# Editing a minibinder against a CarD family regulator

The target is a CarD family transcriptional regulator from Neglectibacter timonensis.

Target sequence: MFQLGEHVMHPQQGVCKITDRITMDAREYYVLSPLSDHKLKLYIPILSSKKIGVRVLASEAELRSLYQEAEQADTPWIADRNARFRLYDESVQNGDLLEILKLSKMLHARRKEKLLTGRDKSFLDCVSRCTLSEFNFVCSGIS

Starting binder: RKFKVYYRKEGNKFILELVIKDKDGNEEDVIIFEYKNPDKKDPDDDDFRKKFDLLKKLALLLLKQ

The two are predicted to dock like this:
């Protein structure tokens, strides 16, 4: 599906470049090189890449539209911890950028009150880094 | 489903293998992370430890699927 030299989104590492396609122990892999860290290589099984959350980058128009929509959305605090954590997992698993942006907005507002759990902080830190990476690469022309 | 993390050093590289096993203990999938260690740094460098911890978090995310 993905080609050599293509840039893709990894849910933990942000924008990555596909640098190779190899077979090891009868399993085919994409080799990903994160733009944020040239010392790191990820060997992602091709058949599991979508399940792991590897996806195409959104277009510039799509990103700008989604950021504007999230900015205008009402994002009230979700007090139920289990419901909140389930939404985190589902948003990342599905690659639902709009939902990720809405959850990030909710968490930023709550963070000012210093009431976030460790799981809330971990999600926010990860998705903030990844969404910034994507926006900068796609909309700012930074590679 | 369960996972195991294998860690080794190969020259100036650190290799982390995330092995995902089904309920019967059979290998379901293998994800590999390779980090190239700077020449001057100890294998237990804090930067490497932070990356190792992030890789463990990825494993936990995959296990929820």
């Amino acid at each position: 599906m993905f080609q050599l030299g293509e840039h893709v989104m990894h849910p933990q590492q942000g924008v990555c470049k596909i640098t190779d396609r190899i077979t090891m122990d009868a399993r085919e892999y994409y080799v990903l090189s994160p733009l944020s860290d040239h010392k790191l290589k990820l060997y992602i099984p091709i058949l599991s890449s979508k399940k792991i959350g590897v996806r195409v980058l959104a277009s510039e128009a799509e990103l700008r539209s989604l950021y504007q929509e999230a900015e205008q959305a009402d994002t009230p605090w979700i007090a139920d911890r289990n419901a909140r954590f389930r939404l985190y997992d589902e948003s990342v698993q599905n690659g639902d950028l709009l939902e990720i942006l809405k959850l990030s907005k909710m968490l930023h507002a709550r963070r000012k009150e210093k009431l976030l759990t460790g799981r809330d902080k971990s999600f926010l830190d990860c998705v903030s880094r990844c969404t910034l990476s994507e926006f900068n690469f796609v909309c700012s022309g930074i590679s | 489903r369960k996972f195991k993390v294998y860690y080794r050093k190969e020259g100036n590289k650190f290799i982390l293998e995330l092995v995902i096993k089904d309920k019967d203990g059979n290998e379901e999938d293998v994800i590999i992370f390779e980090y190239k260690n700077p020449d001057k740094k100890d294998p237990d460098d804090d930067d490497f430890r932070k990356k190792f911890d992030l890789l463990k978090k990825l494993a936990l995310l995959l296990l929820k699927q």

No experiment stands behind the structures or binding outcomes here; all are computed predictions.

## I32S, E34T

Put simply, I32S with E34T is predicted to make this binder stick far less tightly. In the starting design, binder I32 and E34 form backbone hydrogen bonds with target Y43 and K41, pairing strand with strand, and both rest against the Y43 ring. The variant cannot be placed reliably. Polar serine may be a poor neighbour for that ring, but the edits aren't separated. The starting design remains the current lead.

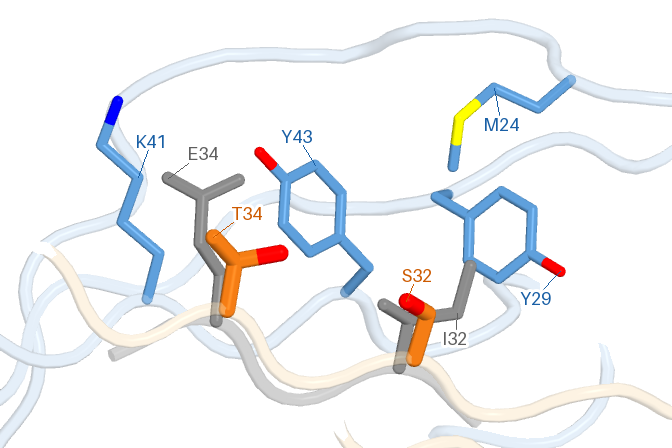
I32S and E34T overlaid on the earlier pose near target K41 and Y43, with old side chains gray, new ones orange and target residues blue. Throughout, dashed lines are the polar contacts of just the one model drawn; the description keeps to bonds found in a majority of the models.

## I32A, A59G

The binder bearing I32A and A59G performs like the current lead in the predictions, so neither edit is kept. Binder A32 retains both the backbone bond and the packing with target Y43, and position 59 has no steady contact either way. Isoleucine's bulk therefore looks dispensable, which makes sense for a pairing built on main-chain atoms.

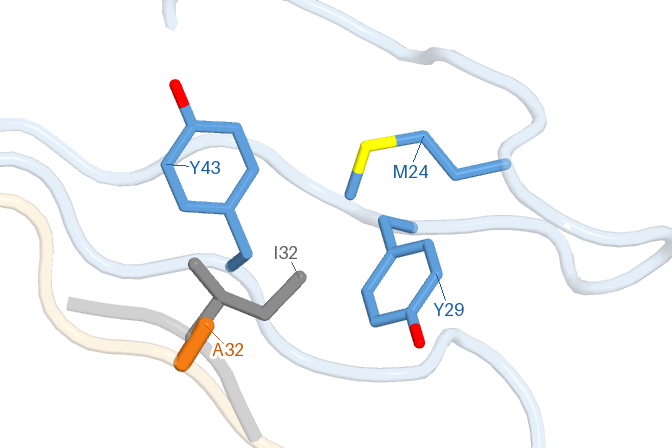
I32A beside target M24, Y29 and Y43.

## E28R, Y35F, K64R, Q65F

What E28R, Y35F, K64R and Q65F produce is much weaker predicted binding, with no dependable pose. In the current lead, binder E28 forms a salt bridge with target K51, so arginine could turn attraction into repulsion. The other edits alter residues touching target K39, D89 and Q93, however, and the blame can't be assigned.

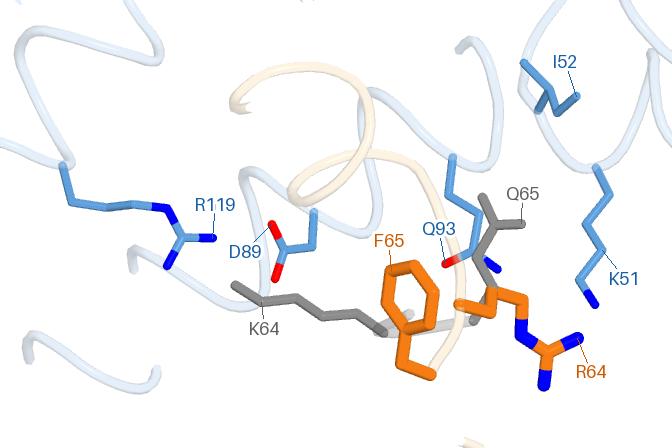
K64R and Q65F overlaid on the earlier pose near target K51, D89, Q93 and R119.

## E34T, K36E, K51V, L60R

The E34T, K36E, K51V, L60R variant is a keeper: it is predicted to bind better and becomes the current lead. Binder T34 and E36 preserve the backbone bonds to target K41 and K39, and T34 still leans on target Y43 without hydrogen bonding to it. Binder V51 gives up a salt bridge to target D37, while R60 makes no lasting contact.

These contacts don't explain the gain, though replacing lysine with glutamate near target K39 may improve the charge balance.

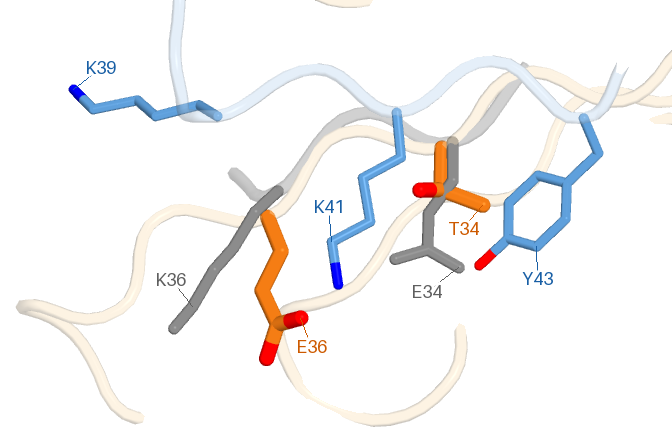
E34T and K36E alongside target K39, K41 and Y43.

## E27R, D29E, I32V, E36A

With E27R, D29E, I32V and E36A, the modelled complex seems more loosely bound, and the edits are dropped. Binder positions 27 and 29 both lose their salt bridges to target R27. The longer E29 still hydrogen bonds to target S48 but leaves P45, suggesting that reach matters as well as charge. Binder V32 adds a contact with target M24, and the strand pairing survives.

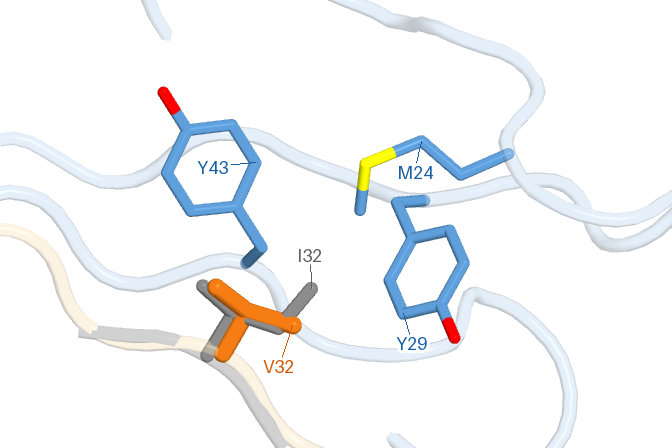
I32V with target M24, Y29 and Y43.

## D29Y, I31L, F33A, R49L

Put simply, D29Y, I31L, F33A and R49L leave predicted binding about as before, and the current lead stays. The pose shifts: binder Y29 loses the aspartate's contacts, and L31 lies against target M24 and Y43 instead of P45 and I52. Binder A33 still reaches target L42. Meanwhile binder E28 takes over the salt bridge to target R27, which may compensate for losing D29.

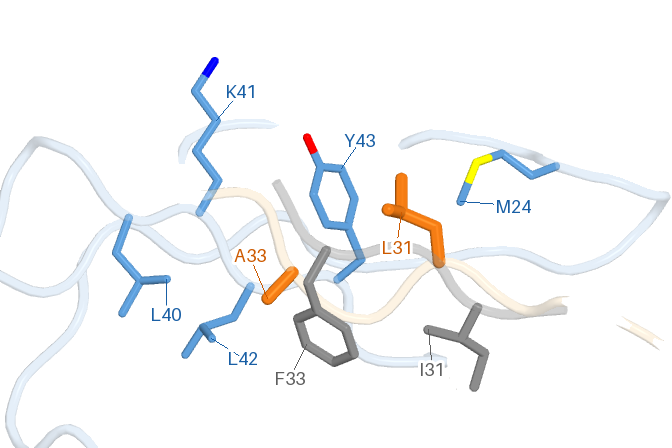
I31L and F33A near target M24, L42 and Y43, with the old binder overlaid on the new pose.

## D29S, V30A, F33R, Y35H

The binder bearing D29S, V30A, F33R and Y35H is predicted to underperform the current lead by a wide margin. No trustworthy pose emerges, so only the old contacts offer clues. Serine cannot reproduce the salt bridge to target R27, and arginine puts a charge where phenylalanine met the nonpolar target L42. Either could hurt, as could the smaller side chains at binder positions 30 and 35.

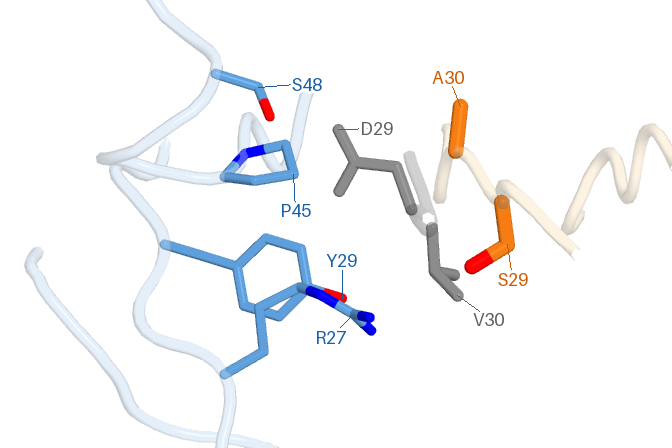
D29S and V30A overlaid on the earlier pose near target R27, Y29, P45 and S48.

## E28Y, V30P, F33L, P38Y

What E28Y, V30P, F33L and P38Y produce is weaker computed binding. Binder Y28 only grazes target K51, where glutamate made a salt bridge. Binder P30 keeps the backbone bond to target Y29 but no longer rests on R27, and L33 moves from target L42 to L40. New contacts with target K39, from binder Y38 and D39, apparently don't cover the losses.

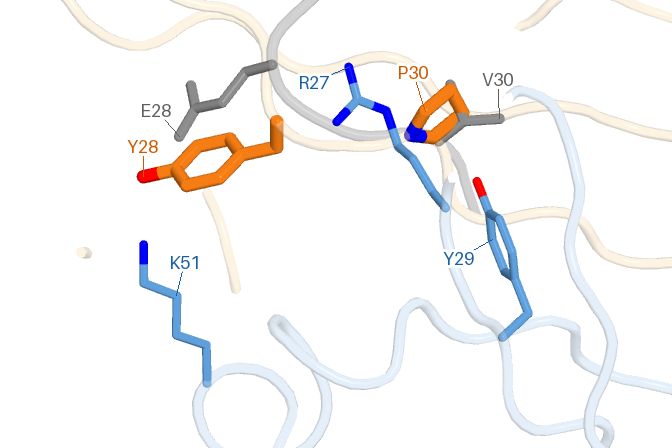
V30P and E28Y beside target R27, Y29 and K51.

## V30W, I32F

The V30W, I32F variant is one to drop, with far worse predicted binding. Binder F32 spreads across target M24, Y29 and Y43, yet W30 loses the backbone bond to target Y29, and the unedited D29 loses its bridge to target R27. The likely reading is that two large rings crowd this stretch and displace its polar contacts.

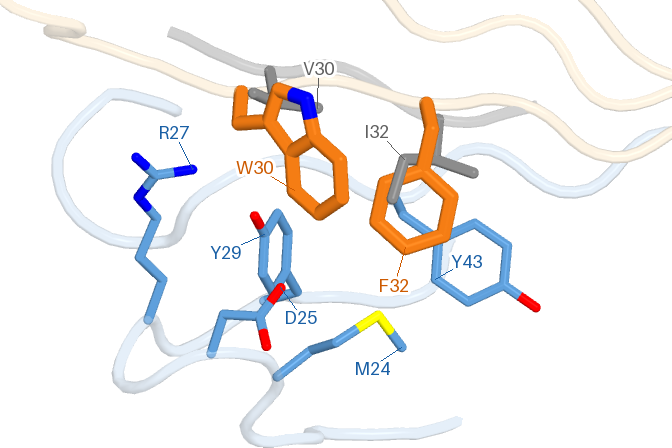
I32F and V30W among target M24, R27, Y29 and Y43.

## E28M, I31K, T34V, N37M

With E28M, I31K, T34V and N37M, the complex is predicted to be much more loosely bound, and its geometry is uncertain. Binder I31 had been tucked against target P45 and I52, a nonpolar spot where lysine's charge would plausibly be costly. E28M also removes the partner of target K51, so there is more than one suspect.

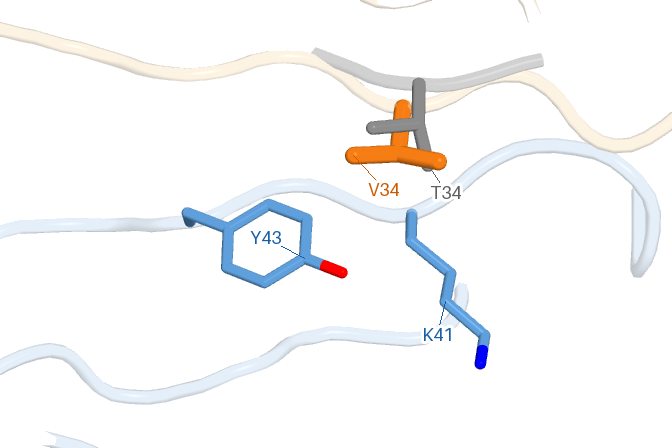
T34V overlaid on the earlier pose beside target K41 and Y43.

## D29E, E36A, N37E, L54F

Put simply, D29E, E36A, N37E and L54F are expected to make the binder stick far less tightly. It adopts a different pose altogether. Binder E29 bridges to target K41 instead of R27, A36 and E37 move from target K39 to K51, and F54 lands on target M24. The new contacts appear to be a poor exchange for the original strand alignment.

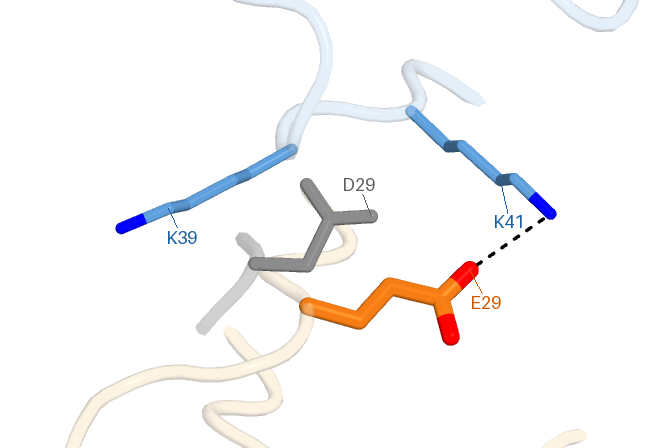
D29E near target K39 and K41, with the old binder overlaid on the new pose.

## D29R, L54Y

The binder bearing D29R and L54Y falls far short of the current lead in the predictions and has no convincing placement. D29R puts a positive charge where aspartate paired with target R27, so repulsion is a reasonable guess. Binder L54 only brushed target L40, but a bulky tyrosine there may contribute too.

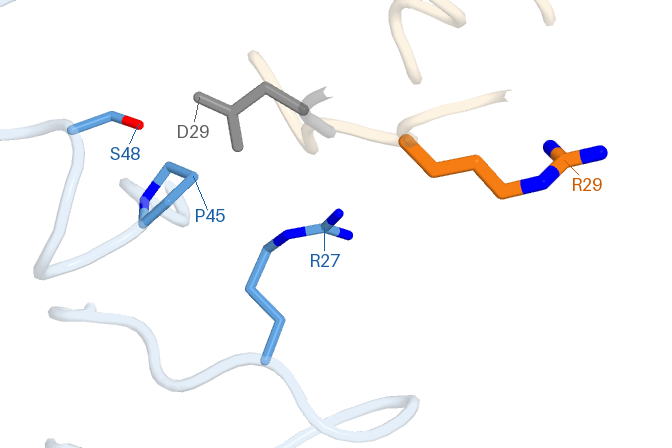
D29R overlaid on the earlier pose near target R27, P45 and S48.

## E28Q, I32M, Y35F, L54N

What E28Q, I32M, Y35F and L54N produce is much weaker modelled binding. Binder Q28 loses the bridge to target K51, F35 loses contact with target L40, and N54 merely skims target Q12 and Q13. Binder M32 reaches target M24 while D29 loses its bridge to target R27. That echoes the I32F variant and hints that extra reach at position 32 unsettles its neighbours.

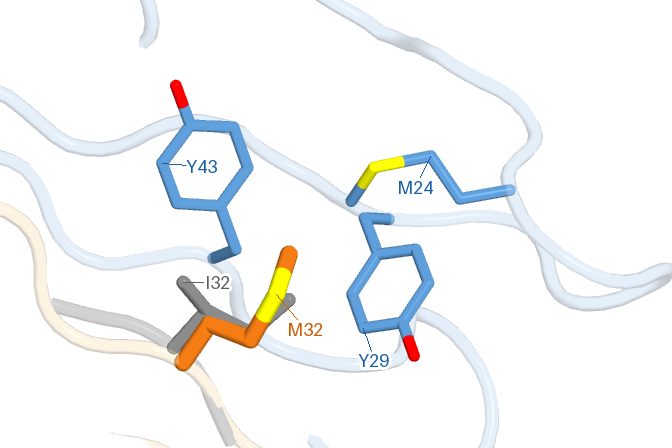
I32M against target M24, Y29 and Y43.

## E27A, I31L, L61Y, K64E

The E27A, I31L, L61Y, K64E variant brings no real predicted gain or loss and is not carried forward. Binder L31 covers target P45 and I52 as isoleucine did, and Y61 settles against target Q12. K64E removes a positive charge near target R119, while E27A sacrifices a bridge to target R27. Either these effects are small or they cancel.

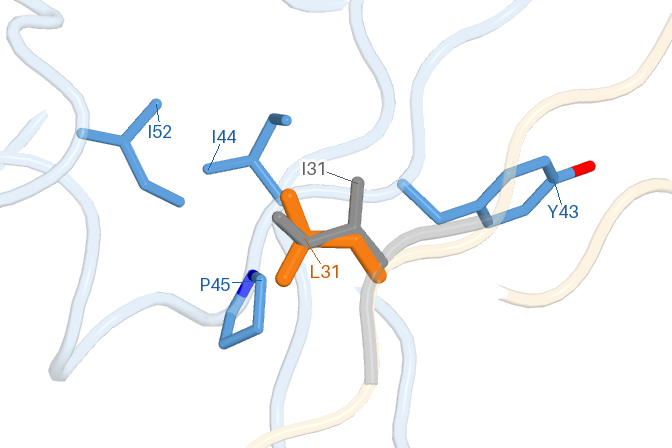
I31L next to target P45 and I52.

## V30Q, K64Y

With V30Q and K64Y, the computed complex seems more loosely bound. Binder Q30 makes only glancing contacts, losing the packing with target R27 and the backbone bond to Y29, and neighbouring I31 comes off target P45. Binder Y64 does gain contact with target R119. Valine favors strand geometry, so it may hold this segment in shape better than flexible glutamine.

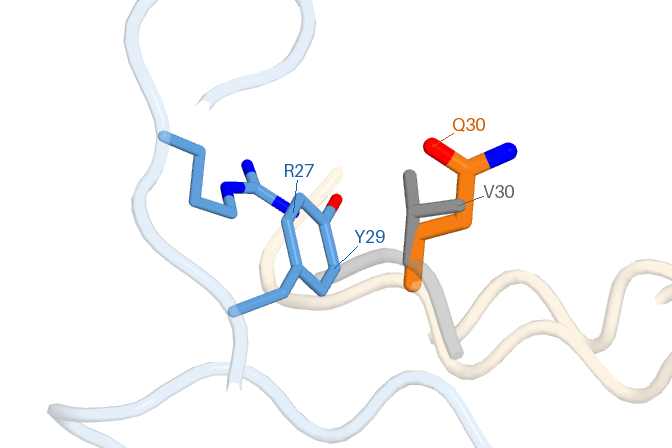
V30Q beside target R27 and Y29.

## F33A, L61M

Put simply, F33A with L61M is predicted to make the binder stick more tightly, and this becomes the current lead. Binder A33 has only slight contact with target L42, but L54 on the binder helix now meets target L42 and Q12. Binder M61 reaches target I52 and Q93, whereas leucine just grazed Q12.

Removing the ring may let the helix settle closer, though neither edit is tested alone. The gain comes despite binder E27 and E28 losing their salt bridges.

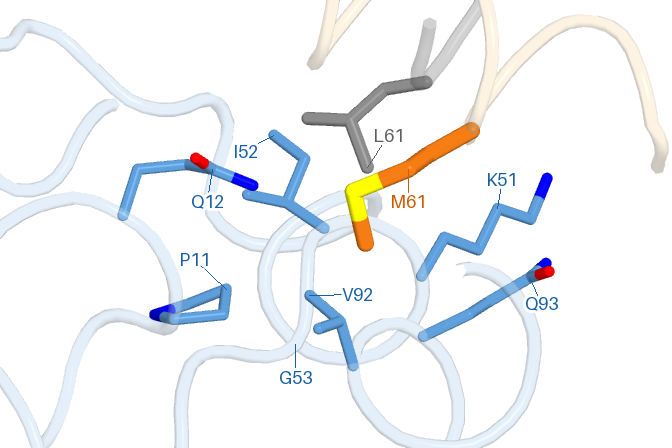
L61M near target Q12, I52 and Q93, with the old binder overlaid on the new pose.

## E27D, E28V, I32A, K57E

The binder bearing E27D, E28V, I32A and K57E outperforms the current lead in the predictions, and all four edits are kept. Binder positions 27 and 28 were already nearly out of contact, and A32 preserves the pairing with target Y43. Binder E57 stays against target Q12 but sits near the similarly charged D89. Binder K64 gains contact with target D89, while M61 leaves target I52. These mixed changes don't clearly explain the improvement.

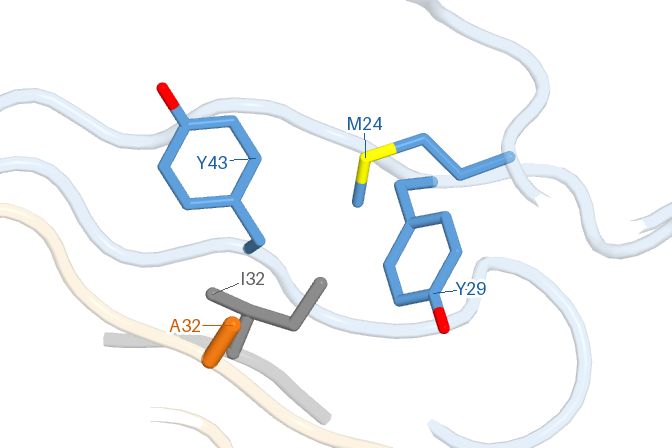
I32A near target M24, Y29 and Y43.

## The resulting design

That variant is the best overall, predicted to bind far better than the start, with a confidently modelled interface. It carries E27D, E28V, I32A, F33A, E34T, K36E, K51V, K57E, L60R and L61M.

Final sequence: RKFKVYYRKEGNKFILELVIKDKDGNDVDVIAATYENPDKKDPDDDDFRKVFDLLKELARMLLKQ

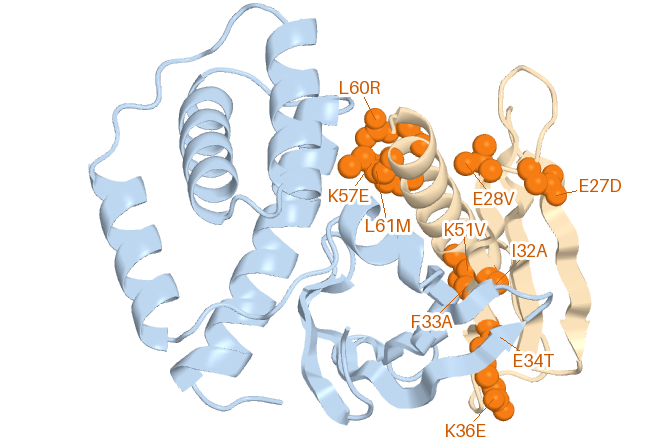
The whole final complex, with the target pale blue, the binder pale orange and side chains that differ from the start as orange spheres.

## What this target wants

The predictions favor a binder strand whose positions 32, 34 and 36 pair, backbone to backbone, with target Y43, K41 and K39. Modest side chains suffice in the middle: alanine at 32 and 33, threonine at 34. Just before them, the preferred binder residues are aspartate at 29 for target R27 and S48, valine at 30 with its backbone bonded to target Y29, and isoleucine or leucine at 31 against target P45. Binder Y35 covers target K39 and L40.

The binder helix supplies a second, largely nonpolar surface: V51 on target L40, L54 on target Q12, Q13 and L42, M61 on target D89, V92 and Q93, and L62 on target K51 and I52. Positive side chains flank it, with binder K50 bridging to target D37, and R60 and K64 to target D89. The early salt bridges from binder positions 27 and 28 appear expendable.

Because the edits came in groups, the warnings are inferences. The predictions disfavor positive charge at binder positions 29, 31 and 33, long or aromatic side chains at 32, and every tested replacement of V30, Y35 or L54. Be especially wary of extra packing that costs a backbone hydrogen bond or the bridge from binder D29 to target R27.